# Swapping side chains in a minibinder against an HxlR-type protein

The target is an HTH hxlR-type domain-containing protein from Bacillales.

Target sequence: MIELKKADLSCPFTAAQKVLSGKWSFMIIFHLKDGPIRFNELLRKFDGLTHASLTKQLKQLESFQIIHREVYNQVPPKVEYSLTDLGKKLYPMINVLTEWGSEYIENCKIN

Starting binder: SPQEVLSALSPEDVQLMLDAIAAMRAALEASKNNNEYSEEDKEFMTHFKNALEAALKARSGGPENIKNADEAFSKLFDFLLQ

Backbone model:
């Protein structure tokens, strides 16, 4: 079993494990697949996730180099989150989930 | 379509999914000895791992494998949407 230390952050195996370790981390990655998003827009995607909890999740993902935080020097300041190249290596799994998720949502709307 | 996505997976993509499955299995086993993961996160990893396993089996086709993948993803999305 590979230990989950920061020293292995560039390894796809380690990145996949960190992304897939929790519901909120996965859901954040899912919503970043379409490009950069602001904190409050991302927060509005989640029912029941607090500002503090999202901040904690984003810092963790950033520390593992899965996401990138960009700060634009303007008034008011703009901060956006996006997937890094390492985070984008998860697209095949995201695509599988997207295809099955679309069919599930469609079935639930009818039923 | 799920079938189109599954058929487009490269060997490298499949290996990444296998590595993710192995990592989640290892994390779940390790969690028996510590509280690193919340119960919600452990439940998520179980559902996601099972869904990925079923999806990879569904690559070979067959109505049973496709039915099992549909069921596994239904459980995952039921969990995610609660």
């Amino acid at each position: 079993m590979i230990e989950l230390k920061k020293a292995d952050l560039s390894c796809p195996f380690t990145a996949a494990q960190k992304v897939l370790s929790g519901k909120w981390s996965f859901m954040i990655i899912f919503h970043l697949k379409d490009g950069p998003i602001r904190f409050n827009e991302l927060l509005r995607k989640f029912d029941g996730l607090t500002h503090a909890s999202l901040t904690k999740q984003l810092k963790q993902l950033e520390s593992f180099q899965i996401i990138h935080r960009e700060v634009y020097n303007q008034v008011p300041p703009k901060v956006e989150y996006s997937l890094t190249d390492l985070g984008k290596k998860l697209y095949p799994m995201i695509n599988v989930l997207t295809e099955w998720g679309s069919e599930y949502i469609e079935n639930c709307k009818i039923n | 379509s799920p079938q189109e996505v599954l058929s487009a997976l490269s060997p490298e993509d499949v290996q990444l999914m296998l590595d993710a499955i192995a990592a989640m299995r290892a994390a779940l086993e390790a969690s028996k000895n510590n509280n690193e993961y919340s119960e919600e996160d452990k439940e998520f990893m179980t559902h996601f791992k099972n869904a990925l396993e079923a999806a990879l089996k569904a690559r070979s086709g067959g109505p049973e494998n496709i039915k099992n993948a549909d069921e596994a993803f239904s459980k995952l999305f039921d969990f995610l949407l609660q």

All structures and binding changes here are computed predictions, not laboratory measurements.

## Trial 1: P2L

Predicted affinity following P2L turns out lower. In the binder's first helix, P2 rests against target E99, W100 and E103, whereas leucine keeps only W100. The compact proline ring may fit this surface better. The starting design remains the parent, the best design so far, on which each trial builds.

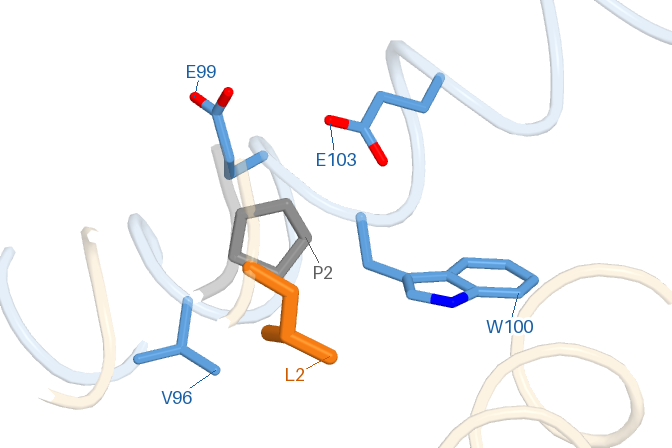
P2L beside target E99, W100 and E103, with the old side chain gray, the new one orange and the target's residues blue. These views use one predicted model apiece and draw its polar contacts as dashes; some don't hold up in repeat predictions, and the text doesn't count them.

## Trial 2: L6Q+M17L+L80M

I'd call L6Q+M17L+L80M a heavy loser for predicted binding. In the parent, binder L6, M17 and L80 touch target W100, M93 and M27, respectively; the variant cannot be placed reliably. A polar glutamine could spoil the hydrophobic contact with W100, but no single swap can be blamed.

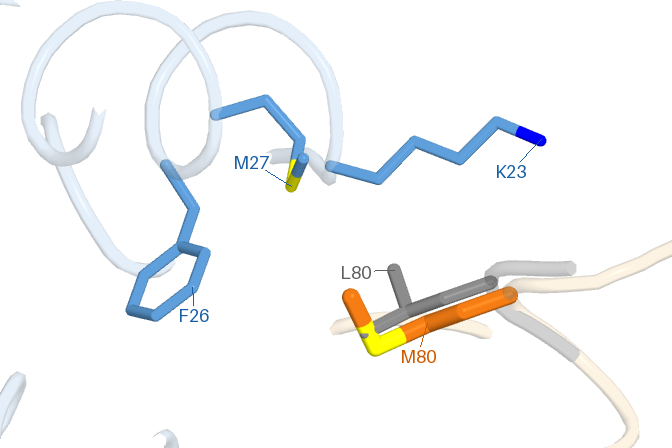
L80M with target K23, F26 and M27.

## Trial 3: F44H

Modelled binding after F44H is on par with that of the parent, so the swap is not kept. In the binder's third helix, F44 covers target L20, G22, K23 and F26, while histidine only grazes S21. Binder E40 also loses its salt bridge to target K23. The contacts do not explain why these losses are tolerated.

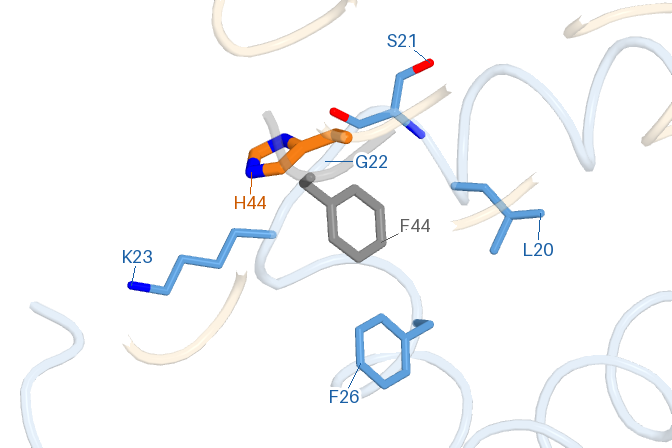
F44H with target L20, S21, G22, K23 and F26.

## Trial 4: F79L

Adding F79L should make binding about the same. In the binder's fourth helix, F79 leans on target K23, which leucine hardly reaches. The ring's contact seems dispensable, or new contacts elsewhere with target K89 and Q17 may offset it. The parent keeps F79.

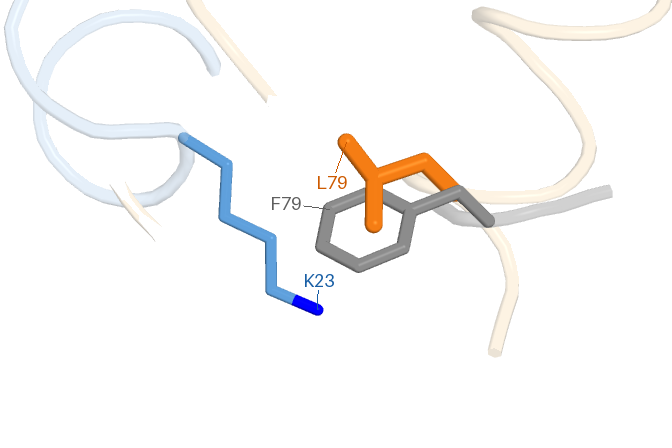
F79L beside target K23.

## Trial 5: S1F+D19K+E40I

Once S1F+D19K+E40I is made, the predicted interaction is severely undermined, with no dependable bound arrangement. In the parent, the S1 backbone hydrogen-bonds to target E99, D19 touches target F13, and E40 pairs with target K23. Isoleucine cannot form that salt bridge, but F44H loses it without penalty, so this loss alone is an unlikely explanation.

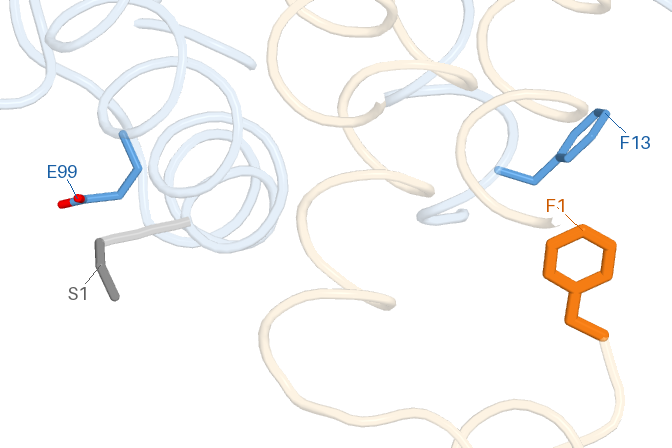
S1F with target F13 and E99, the variant laid onto the parent's pose.

## Trial 6: M24Y+A30V+A69V

Computed affinity following M24Y+A30V+A69V turns out far lower, and the binder's placement becomes uncertain. Beforehand, binder M24 skims target L20, A30 has no lasting contact, and A69 sits against target W100. All three swaps add bulk, which might crowd the interface or the binder's own helices.

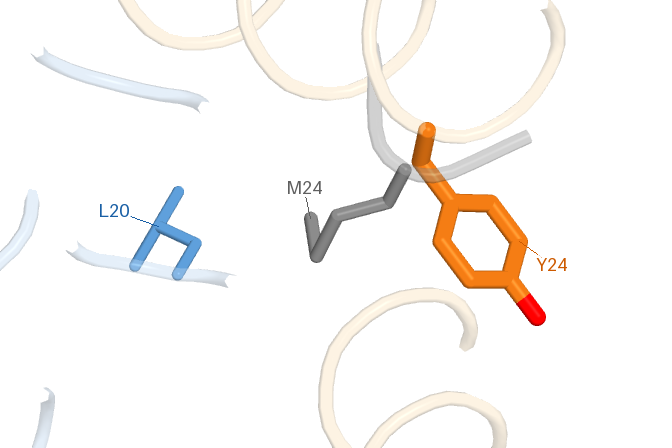
M24Y near target L20, the variant laid onto the parent's pose.

## Trial 7: A20I

I'd call A20I a winner for predicted binding. In the binder's second helix, A20 touches only target M93; isoleucine keeps that contact and reaches target L20 too. The larger hydrophobic side chain probably fills room that alanine leaves empty, although contacts elsewhere also come and go. A20I is carried forward.

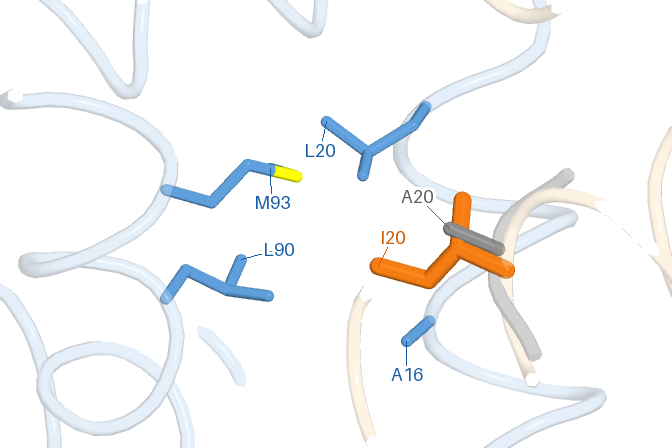
A20I among target A16, L20, L90 and M93.

## Trial 8: D19Y+F73M+S74R

Modelled binding after D19Y+F73M+S74R is better than that of the parent. Where binder D19 simply touches target F13, tyrosine lies against both P12 and F13 and hydrogen-bonds to the F13 backbone. In the binder's fourth helix, M73 retains the phenylalanine's contacts with target L97 and W100, while R74 adds a hydrogen bond to the serine's contact with target Y104.

The longer reach of tyrosine and arginine plausibly helps, but the credit cannot be divided. All three swaps join the parent.

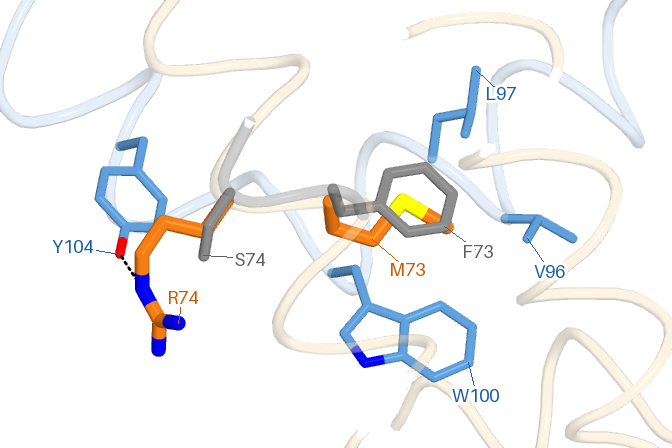
F73M+S74R with target V96, L97, W100 and Y104.

## Trial 9: D70R

Adding D70R is expected to make binding tighter. In the binder's fourth helix, D70 hydrogen-bonds to target W100; arginine lies against that tryptophan instead. W100 also gains a contact from binder I66 and a backbone hydrogen bond from binder P2.

Enclosing the ring may be worth more than the original hydrogen bond. Charge could also matter, since D70 sits near the similarly negative target E103 in the starting design. D70R is carried forward.

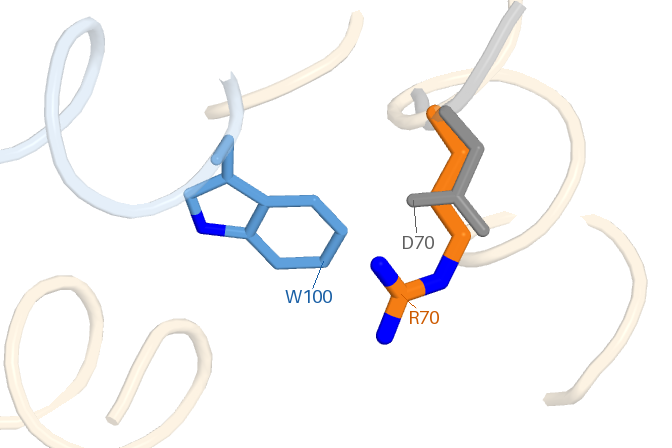
D70R beside target W100.

## Trial 10: D41Q

Once D41Q is made, the modelled interaction is badly undermined. In the binder's third helix, D41 touches target S21, and with glutamine no trustworthy complex emerges. The short acidic side chain may suit the neighborhood of the positive target K23, though its modest contact does not explain so large a drop.

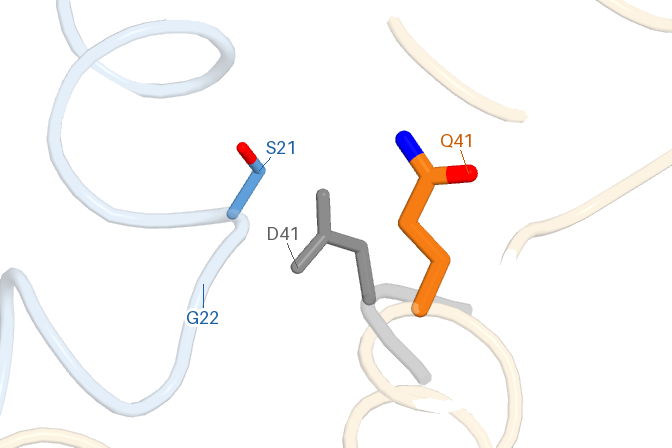
D41Q near target S21 and G22, the variant laid onto the parent's pose.

## Trial 11: L76W

Predicted affinity following L76W turns out lower. In the binder's fourth helix, L76 only brushes target L97, while tryptophan presses on both F26 and L97. Binder D78 also gains a hydrogen bond to target Y104. These gains do not explain the decline; perhaps the bulky ring strains the fit. The parent keeps L76.

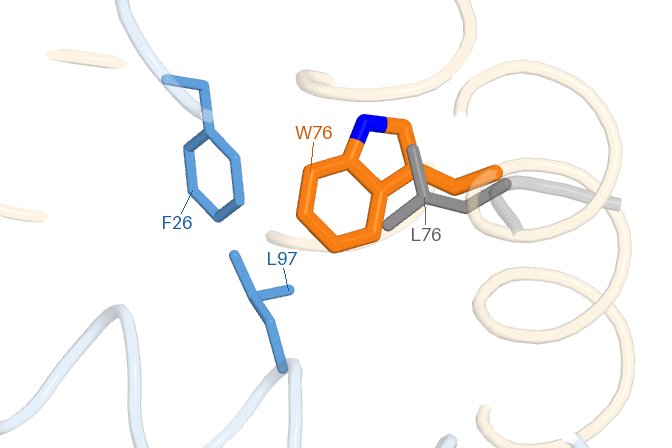
L76W with target F26 and L97.

## Trial 12: A23I

I'd call A23I a loser for computed binding. In the binder's second helix, A23 touches target F13 and hydrogen-bonds through its backbone to Q17. Isoleucine merely rests on Q17, while binder A22 and A26 lose target F13 and binder A27 loses target Q17. A small side chain here probably lets the whole alanine-rich face lie close.

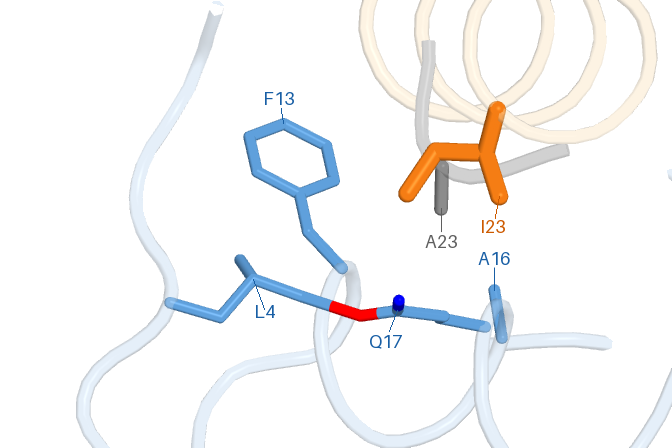
A23I among target L4, F13, A16 and Q17.

## Trial 13: L6F

Predicted binding after L6F is far worse than that of the parent. Both side chains contact target V96 and W100 from the binder's first helix, but W100 loses its hydrogen bond from binder P2 and its contact with binder A58. The rigid ring may disturb the arrangement around the tryptophan even while keeping its own partners.

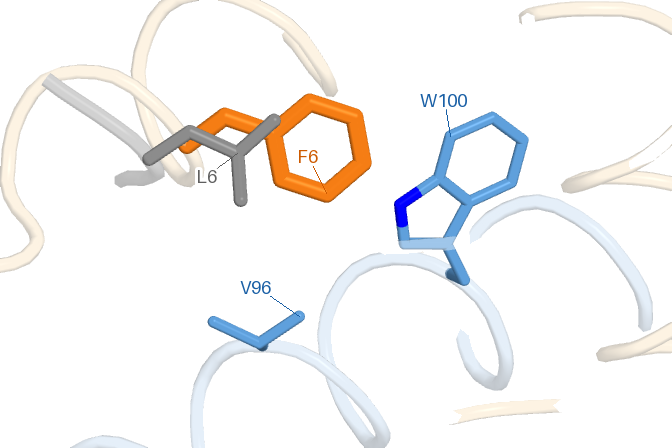
L6F with target V96 and W100.

## Trial 14: Y19D+D41E+D78K

Adding Y19D+D41E+D78K is expected to make binding much weaker. Binder position 19 trades its contacts with target L9, P12 and F13 for a salt bridge to R69. Binder position 41 moves from target S21 to V75, and position 78 loses its faint touch on target Y104. Such different partners suggest that the binder has shifted, though the responsible swap is not isolated.

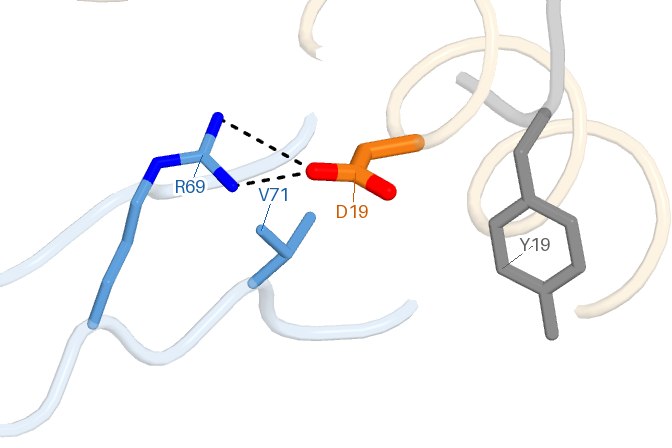
Y19D near target R69 and V71, the parent laid onto the variant's pose.

## Trial 15: F44D

Once F44D is made, the computed interaction is greatly undermined. In the current parent, F44 spans target S21, G22, K23 and F26; aspartate keeps only S21 and G22. Since histidine is tolerated in an earlier parent despite losing contacts, the trouble may be the negative charge or the absence of a ring.

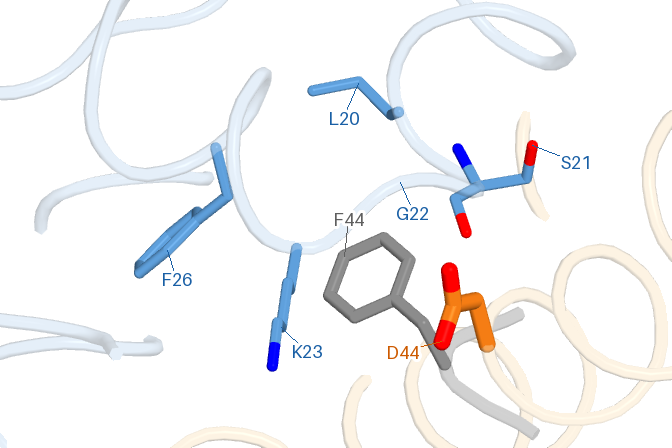
F44D with target L20, S21, G22, K23 and F26.

## Trial 16: Y37L

Modelled affinity following Y37L turns out far lower. Binder Y37 reaches target S21 from the loop between the binder's second and third helices, and the leucine variant has no convincing placement. Tyrosine may brace this loop against the target in a way that leucine, with neither ring nor hydroxyl, cannot.

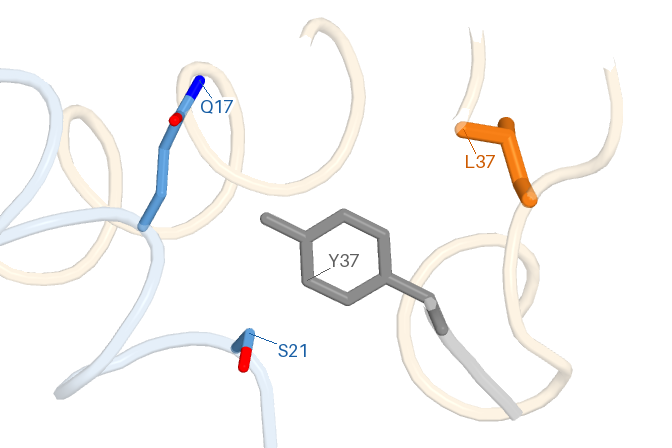
Y37L near target Q17 and S21, the variant laid onto the parent's pose.

## Trial 17: L80K

I'd call L80K a loser for predicted binding. Near the end of the binder's fourth helix, L80 nestles against target K23, F26 and M27. Lysine still touches K23 and hydrogen-bonds to the backbone of target G22 and K23, but gives up F26 and M27. The polar bonds apparently do not repay the lost hydrophobic packing, and L80 stays.

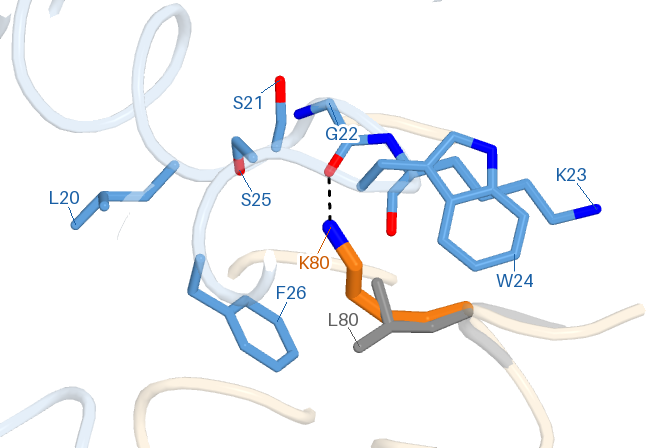
L80K near target G22, K23 and F26, the parent laid onto the variant's pose.

## The design with D19Y+A20I+D70R+F73M+S74R

The best design overall is the parent from trial 9, which is predicted to bind far better than the start and has a confidently modelled interface.

Final binder: SPQEVLSALSPEDVQLMLYIIAAMRAALEASKNNNEYSEEDKEFMTHFKNALEAALKARSGGPENIKNAREAMRKLFDFLLQ

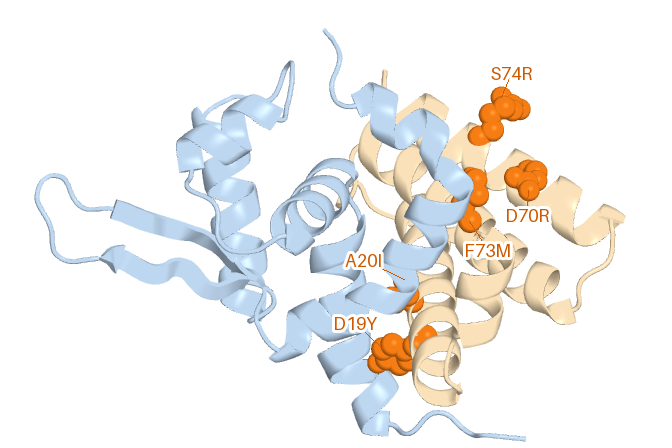
The whole final complex, with the target pale blue, the binder pale orange and the side chains that differ from the start as orange spheres.

## What this target wants from a binder

The predictions favor hydrophobic cover over target L20, F26, M27, M93 and L97, supplied by binder residues including I20, F48, M73, F77 and L80. They also favor surrounding target W100 with proline at binder position 2, leucine at 6 and arginine at 70. Binder Y19 against target P12 and F13, and R74 against target Y104, are supported only as a set with M73. Near target S21, the preferred binder residues are tyrosine at 37, aspartate at 41 and a ring at 44.

The predictions disfavor extra bulk at binder positions 6, 23 and 76, aspartate at 44 and lysine at 80. A larger side chain appears to pay where there is room to fill, as at binder position 20, while the face against target F13 and Q17 seems to need a small residue at 23.